# Fitting a minibinder to phosphohistidine phosphatase SixA

How can a small protein cover greasy side chains while also satisfying the polar groups around them? This site on SixA from Leptonema illini poses that problem: methionine, isoleucine and aromatic rings lie among serines, glutamines, charged residues and the exposed backbone of a strand. Burying the nonpolar groups is generally favorable, but a polar group that loses its water needs a new partner.

Target sequence: MKLVLMRHAEAVEVPEKGERALTAKGHRDAEKMGRMLRSSGWQWTEVRSSPVLRARQTAEHIAPLLHTQHRIDPLLQPGVTPEQFLGGLDGLVQSSAQLCIFHMPDIAYVASRLLGIESSHLFFSPGSALAVNMASRGGECIQIFQYQPDFIG

Starting binder, 88 residues: SEIEEALFRVFREFLEVADEYAEEGGEPLEIRVFPKSKKPEEPAFYFRIKRKGPSKKTPKTEELRRKLEELAKEMQELLELLEEEKKQ

Structure prediction before any mutation:
């Protein structure tokens, strides 16, 4: 099963109040990431996002490109622990792919638990993603790639 | 962009070969893809293929490793073409 951990795309600094929305660049990056993830050829079963606006907006670009549904998942809100995240992964299909869009530093802690790498060695810029092959034959989790959207126009 | 589409096709082939390399038990492999204008510490793609347990070095895993390296060079060349495209 492919598990993709993605940090929401770039969001505005909104000094007044309320929820931070994606910047113009954040919107473009989300679309490019969706096209890149689609190009993997993987079978996508779901796009889950944190309920906060910037994560929902990121998911709204990507779920249609992956031909799957976006589910707002309160589990992914800021503060999720690796234990809470992993406890919510029940019923995974072995050959499917799932995208989870949420936040630093939580995403680094989750990745650290999956890969056995110290979280200080894992950094996620806005819109970047890490793909992990979970429970694959002969081992636990295998990092497949990490990608930053700034390199594609 | 046709260059971008080509990059994504090579990327998909890389992922398919990487899965096979891991399934065959290849030795840990780390590949960074970045255009020549950038430093390797800030790669566009960072691939790390590692499985738990003992690894093998067989004719099959060596063939897959070479193919991954060739695909990475193709991705690098396409990234450089994309940079040239943006300068215009």
């Amino acid at each position: 099963m492919k598990l993709v951990l993605m940090r929401h795309a770039e969001a505005v600094e909104v000094p007044e109040k309320g929820e931070r929305a994606l910047t113009a660049k954040g919107h473009r990056d989300a679309e490019k990431m969706g096209r890149m993830l689609r190009s993997s050829g993987w079978q996508w079963t779901e796009v889950r996002s944190s309920p906060v606006l910037r994560a929902r907006q990121t998911a709204e670009h990507i779920a249609p490109l992956l031909h799957t549904q976006h589910r707002i998942d309160p589990l992914l809100q800021p503060g999720v622990t690796p234990e809470q995240f992993l406890g919510g992964l029940d019923g995974l299909v072995q050959s499917s792919a799932q995208l989870c869009i949420f936040h630093m530093p939580d995403i680094a802690y989750v990745a650290s638990r999956l890969l056995g790498i110290e979280s200080s060695h894992l950094f996620f810029s806005p819109g970047s993603a890490l793909a992990v092959n979970m429970a694959s034959r002969g081992g636990e989790c295998i990092q497949i790639f990490q990608y930053q959207p700034d390199f594609i126009g | 962009s046709e260059i971008e589409e080509a990059l994504f096709r090579v990327f998909r082939e890389f992922l398919e070969v990487a899965d096979e390399y891991a399934e065959e038990g290849g030795e840990p492999l780390e590949i960074r893809v970045f255009p020549k204008s950038k430093k390797p510490e800030e790669p566009a793609f960072y691939f790390r293929i590692k499985r738990k347990g003992p690894s093998k070095k067989t004719p099959k895993t060596e063939e897959l490793r070479r193919k991954l390296e060739e695909l990475a060079k193709e991705m690098q060349e396409l990234l450089e073409l994309l940079e040239e495209e943006k300068k215009q």

The binder meets the site mainly through its first helix and second strand. Each step makes one or two substitutions in the running best and is compared with it. All structures are computer models, and their effects on binding are predicted rather than measured.

## Step 1: Phe8 and Tyr46

Q: Would changing Phe8 to Leu and Tyr46 to Glu tighten or loosen the grip on the target?

A: Tighten it, by prediction, and both are carried forward. In the binder's first helix, Leu8 keeps the old ring's contacts with target Arg35, Met36 and Ser39 but leaves Ile152. On the strand, Glu46 gives up tyrosine's packing against target Gln146, preserves their backbone pairing and adds a backbone hydrogen bond to Gln143. Binder Arg48 also pairs with target Ile144, and binder Lys50 forms a salt bridge with target Glu140. Fuller strand pairing may explain the gain, though neither substitution is isolated.

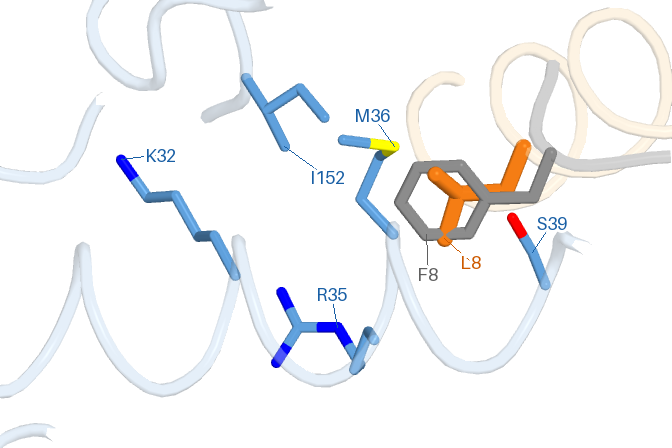
Phe8 to Leu beside target Arg35, Met36, Ser39 and Ile152, with the old side chain gray, the new one orange and target residues blue. Here and below, any dashes link polar atoms that lie close in one sampled model; the discussion ignores those that don't recur across predictions.

## Step 2: Ile49 and Lys50

Q: Which bin fits Ile49 to Tyr with Lys50 to Arg: stronger binder, weaker binder or no change?

A: Stronger binder, as modelled, and the new running best. Ile49 has no steady partner, whereas Tyr49 rests against target Cys141. Next along the strand, Arg50 trades the Glu140 salt bridge for a hydrogen bond to target Leu115's backbone, and pairs its own backbone with target Ile142. The binder also shifts position, so the benefit could come from either residue or from the new seating.

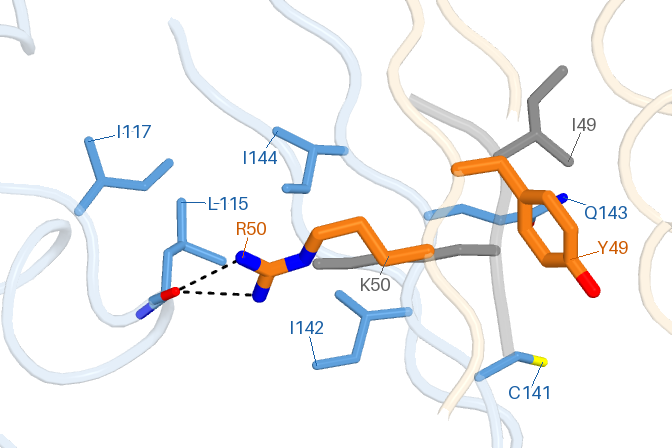
Ile49 to Tyr and Lys50 to Arg near target Leu115, Cys141 and Ile142, with the old binder laid onto the new pose.

## Step 3: Ala44 and Phe45

Q: After Ala44 to Gly and Phe45 to Asp, does binding go down?

A: Yes, predicted binding falls sharply, and the pair is dropped. Ala44 pairs with target Gln148's backbone and touches Phe151, while Phe45 nestles among target Phe145, Tyr147 and Phe151. Their replacements only graze the target, the binder moves, and its Glu46 loses its backbone pairing. A charge is probably a poor match for these rings, and flexible glycine may further unsettle the strand.

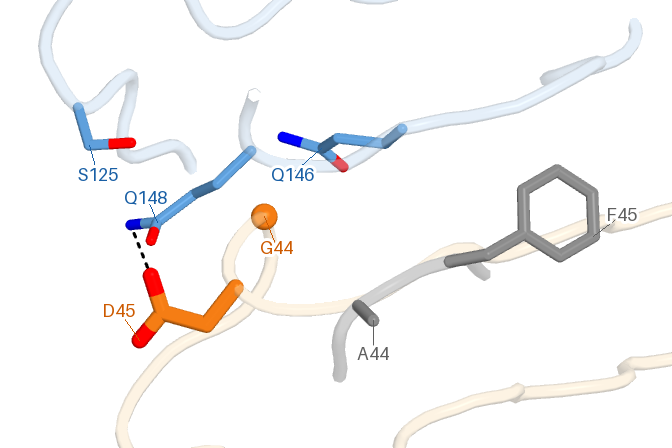
Ala44 to Gly and Phe45 to Asp near target Ser125, Gln146 and Gln148, with the old binder laid onto the new pose.

## Step 4: Arg12 and Leu82

Q: Do Arg12 to Met and Leu82 to Ala leave binding intact?

A: No, they impair predicted binding, so neither stays. In the first helix, Arg12 lies across target Ser39, Ser40 and Gly41, but methionine merely brushes Ser39. In the second, Leu82 covers target Ile152 and Gly153, which alanine does not steadily reach. Either loss could account for the decline.

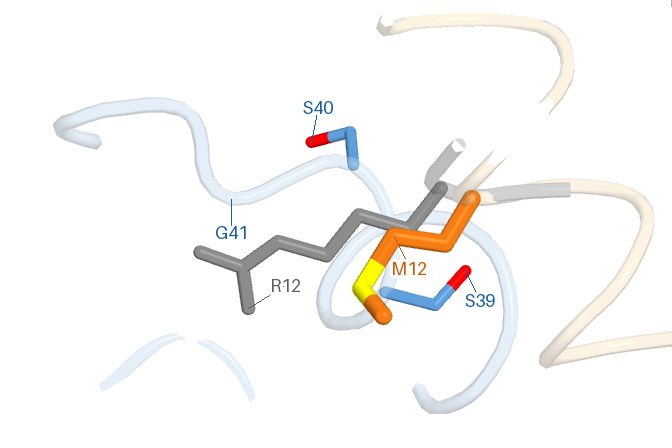
Arg12 to Met beside target Ser39, Ser40 and Gly41.

## Step 5: Arg12

Q: Arg12 to Tyr on its own: keep or toss?

A: Toss; computed binding worsens greatly. Tyrosine still meets target Ser40 and Gly41 but loses Ser39. Farther away, binder Leu7 leaves target Ile152, and hydrogen bonds to target Gln143 and Gln146 disappear. A rigid, bulky ring may fit badly against this polar helix end, disturbing the wider interface.

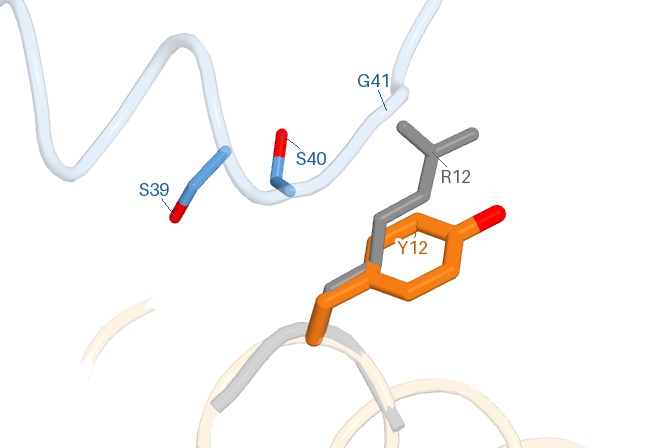
Arg12 to Tyr beside target Ser39, Ser40 and Gly41.

## Step 6: Glu4 and Arg48

Q: Does the variant with Glu4 to Lys and Arg48 to Ala retain less affinity than the running best?

A: Yes, it is expected to retain less, and is set aside. Reversing the charge at the start of the first helix removes Glu4's salt bridge to target Arg35. Ala48 preserves backbone pairing and packing with target Ile144 but cannot supply arginine's hydrogen bond to Gln146. Both lost polar interactions plausibly contribute.

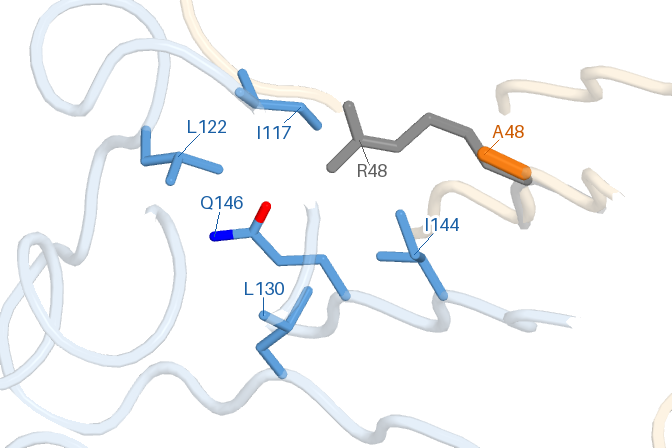
Arg48 to Ala near target Ile144 and Gln146.

## Step 7: Leu79

Q: Would Leu79 to Met tighten or loosen the grip?

A: Tighten it, in the model, so Met79 joins the running best. Both side chains reach from the second helix to target Phe151. Elsewhere, binder Glu4 gains target Ile152 and binder Phe11 loses target Met36. Flexible methionine may settle more comfortably against the ring, but the contacts do not clearly explain the gain.

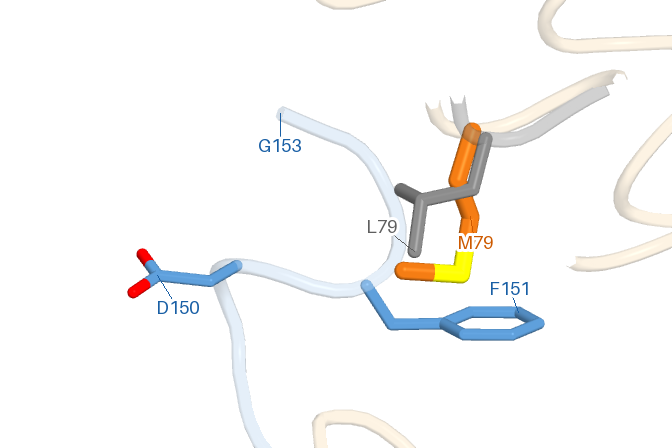
Leu79 to Met near target Asp150, Phe151 and Gly153.

## Step 8: Arg12 and Leu15

Q: How would you sort Arg12 to Ser with Leu15 to Val: stronger, weaker or no change?

A: Essentially no predicted change, so the running best stands. Arg12 here hydrogen-bonds to target Ser40's backbone, and serine bonds to that of Ser39 instead. One helical turn along, Val15 keeps target Ser40 and Phe145 but loses Trp42. Position 12 apparently accepts a small polar residue, at least alongside valine.

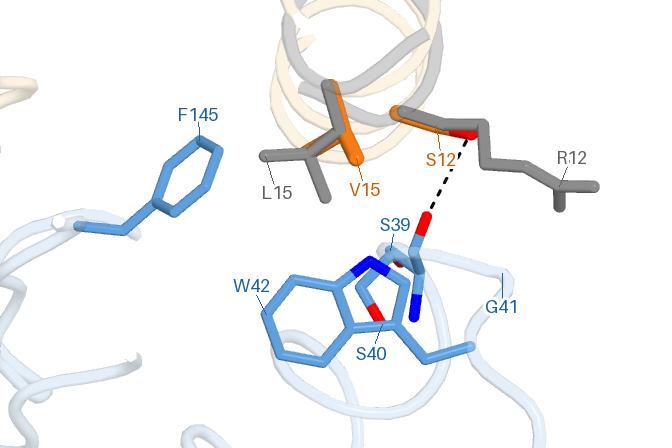
Arg12 to Ser and Leu15 to Val near target Ser39, Ser40, Trp42 and Phe145.

## Step 9: Arg48 and Arg50

Q: With Arg48 to Ile and Arg50 to Ile, does binding go down?

A: Yes, it is predicted to go down, and both arginines stay. The isoleucines maintain backbone pairing with target Ile144 and Ile142, but the hydrogen bonds to target Gln146 and Leu115 vanish. Although isoleucine generally suits strands, this one seems to benefit from long side chains with polar tips.

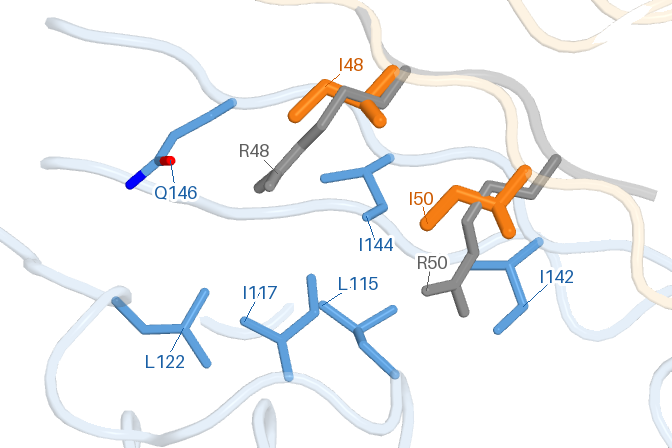
Arg48 to Ile and Arg50 to Ile near target Leu115, Ile142, Ile144 and Gln146.

## Step 10: Leu7 and Arg50

Q: Is binding left intact by Leu7 to Asn and Arg50 to Tyr?

A: No, modelled binding suffers, and the pair is discarded. In the first helix, Leu7 touches target Phe151 and Ile152; asparagine keeps Phe151 and bonds to its backbone but loses Ile152. Tyr50 lies against target Ile142 and Ile144, forfeiting the bond to Leu115. The new contacts apparently do not repay the old.

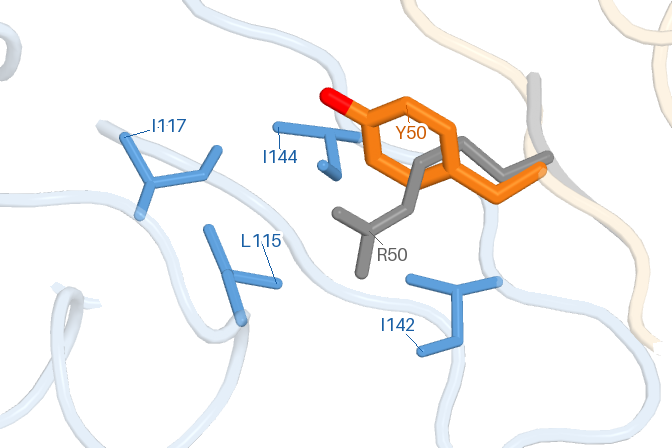
Arg50 to Tyr near target Leu115, Ile142 and Ile144.

## Step 11: Glu4 and Met79

Q: Glu4 to Lys with Met79 to Phe: keep or toss?

A: Toss; predicted binding is far worse. Lys4 again loses the salt bridge to target Arg35, and although binder Glu5 picks it up, the design is not rescued. Phe79 touches target Phe151 just as methionine does. Two setbacks involving Lys4 cast suspicion on the charge reversal, but the stiffer ring may also cost something.

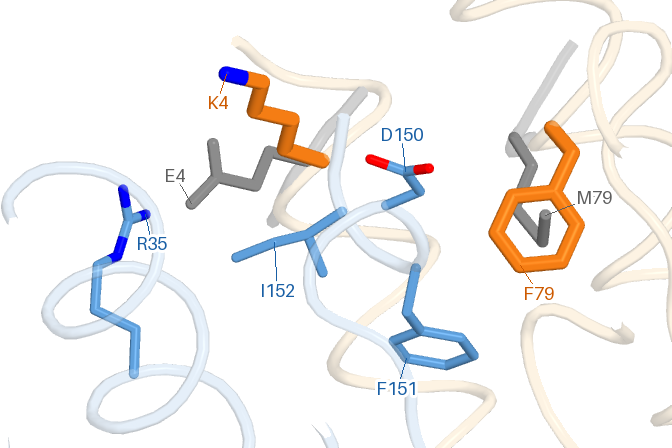
Glu4 to Lys and Met79 to Phe near target Arg35, Phe151 and Ile152.

## Step 12: Phe11

Q: Does the Phe11 to Leu variant retain less affinity than the running best?

A: No, its computed affinity is about the same, and Phe11 stays. Leucine loses target Ser40 but still reaches Tyr147 and Phe151. This suggests that hydrophobic bulk matters more than aromaticity at this helix position.

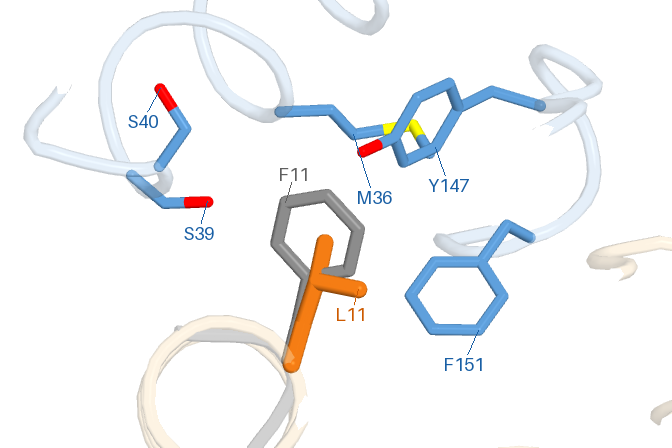
Phe11 to Leu near target Ser40, Tyr147 and Phe151.

## Step 13: Ala18 and Lys52

Q: Would Ala18 to Ser and Lys52 to Tyr tighten or loosen the grip?

A: Neither, according to the prediction, so they are not adopted. Ser18, in the first helix, adds a hydrogen bond to target Gln143. Tyr52, in a loop, keeps the backbone pairing with target Glu140 and adds packing against Glu140 and Ile142. Such additions may be offset by the cost of shedding water, or by the hydrogen bonds lost to target Ser125 and Arg137.

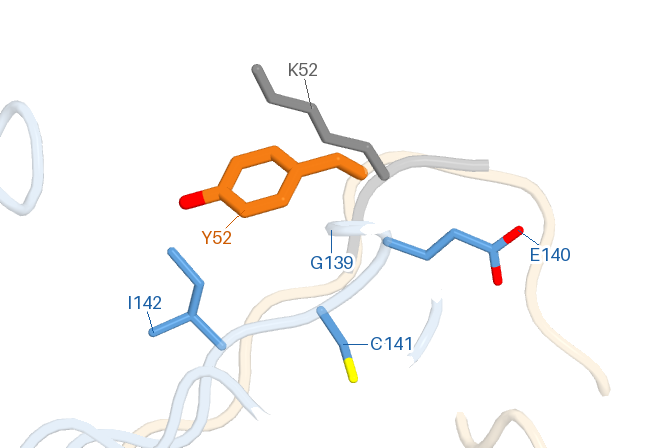
Lys52 to Tyr near target Glu140 and Ile142.

## Step 14: Leu15 and Phe47

Q: Where do Leu15 to His and Phe47 to Tyr belong: stronger binder, weaker binder or no change?

A: Stronger binder, the model predicts, and both are kept. His15 retains leucine's contacts with target Ser40, Trp42 and Phe145, and now touches and hydrogen-bonds to Tyr147. On the strand, Tyr47 retains packing against target Gln143 and Phe145 while adding a hydrogen bond to Gln143. Each gains a polar partner without giving up packing, a plausible source of their joint benefit.

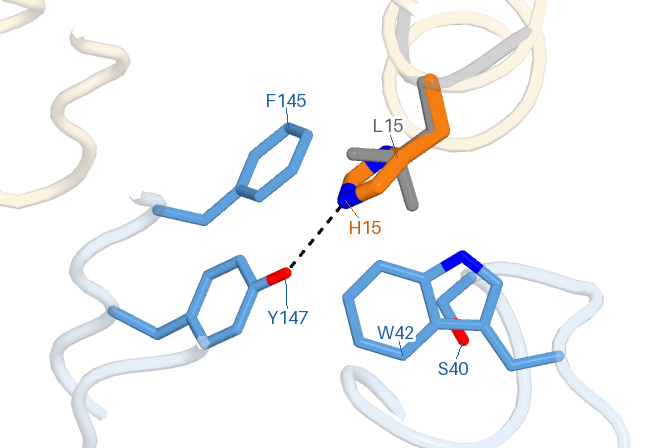
Leu15 to His among target Ser40, Trp42, Phe145 and Tyr147.

## Step 15: Leu7 and Tyr47

Q: After Leu7 to Ile and Tyr47 to Asp, does binding go down?

A: Yes, predicted binding drops steeply, and neither is retained. Ile7 only skims target Phe151 and Ile152, where leucine packs steadily. Asp47 loses target Gln143 and Phe145 and finds no lasting partner. The binder shifts, and its Glu4 salt bridge breaks. Replacing a ring with a short, charged group seems the harsher change, though isoleucine's branching may contribute.

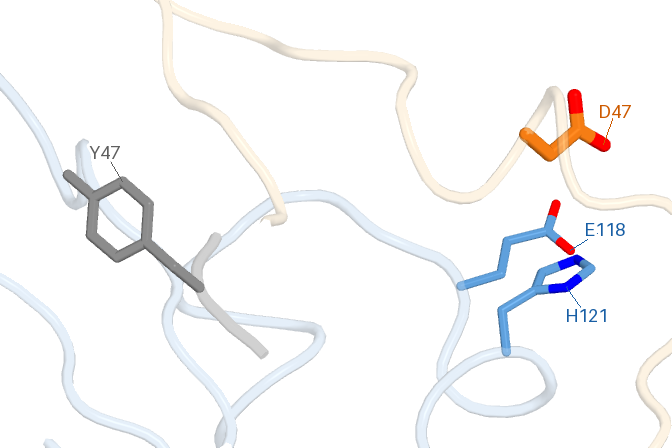
Tyr47 to Asp with target Glu118 and His121, the old binder laid onto the new pose.

## What the predictions favor

The overall best is the design from step 14, which carries the substitutions of steps 1, 2, 7 and 14. It is predicted to bind far better than the start, with a confidently modelled interface.

Its sequence: SEIEEALLRVFREFHEVADEYAEEGGEPLEIRVFPKSKKPEEPAFEYRYRRKGPSKKTPKTEELRRKLEELAKEMQELMELLEEEKKQ

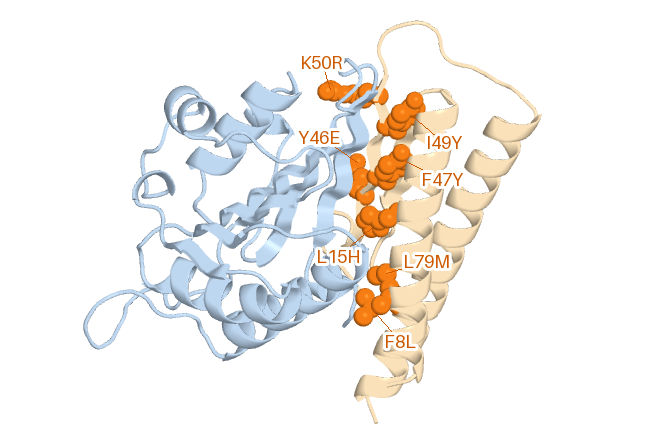
The whole final complex, with the target pale blue, the binder pale orange and side chains that differ from the start as orange spheres.

The predictions favor a binder whose residues 44 to 52 pair backbone to backbone along target Gln148 to Glu140. On that stretch, they prefer rings at binder positions 45 and 47 against target Phe145 and its neighbors, and long hydrogen-bond donors such as arginine at 48 and 50. Binder Glu46 and Tyr49 accompany gains, though neither is tested alone.

From the helices, they favor nonpolar side chains at binder positions 7, 8, 11, 79 and 82, covering target Met36, Phe151 and Ile152. Methionine outdoes leucine at 79, while leucine and phenylalanine serve about equally at 11. An acid at binder position 4 complements target Arg35, and binder His15 and Tyr47 together combine packing with hydrogen bonding.

The clearest thing to avoid is tyrosine at binder position 12, where arginine or perhaps serine fits better. Paired substitutions also argue against aspartate at 45 or 47, lysine at 4, reduced nonpolar contact at 7 or 82, and removing the strand's arginines at 48 and 50.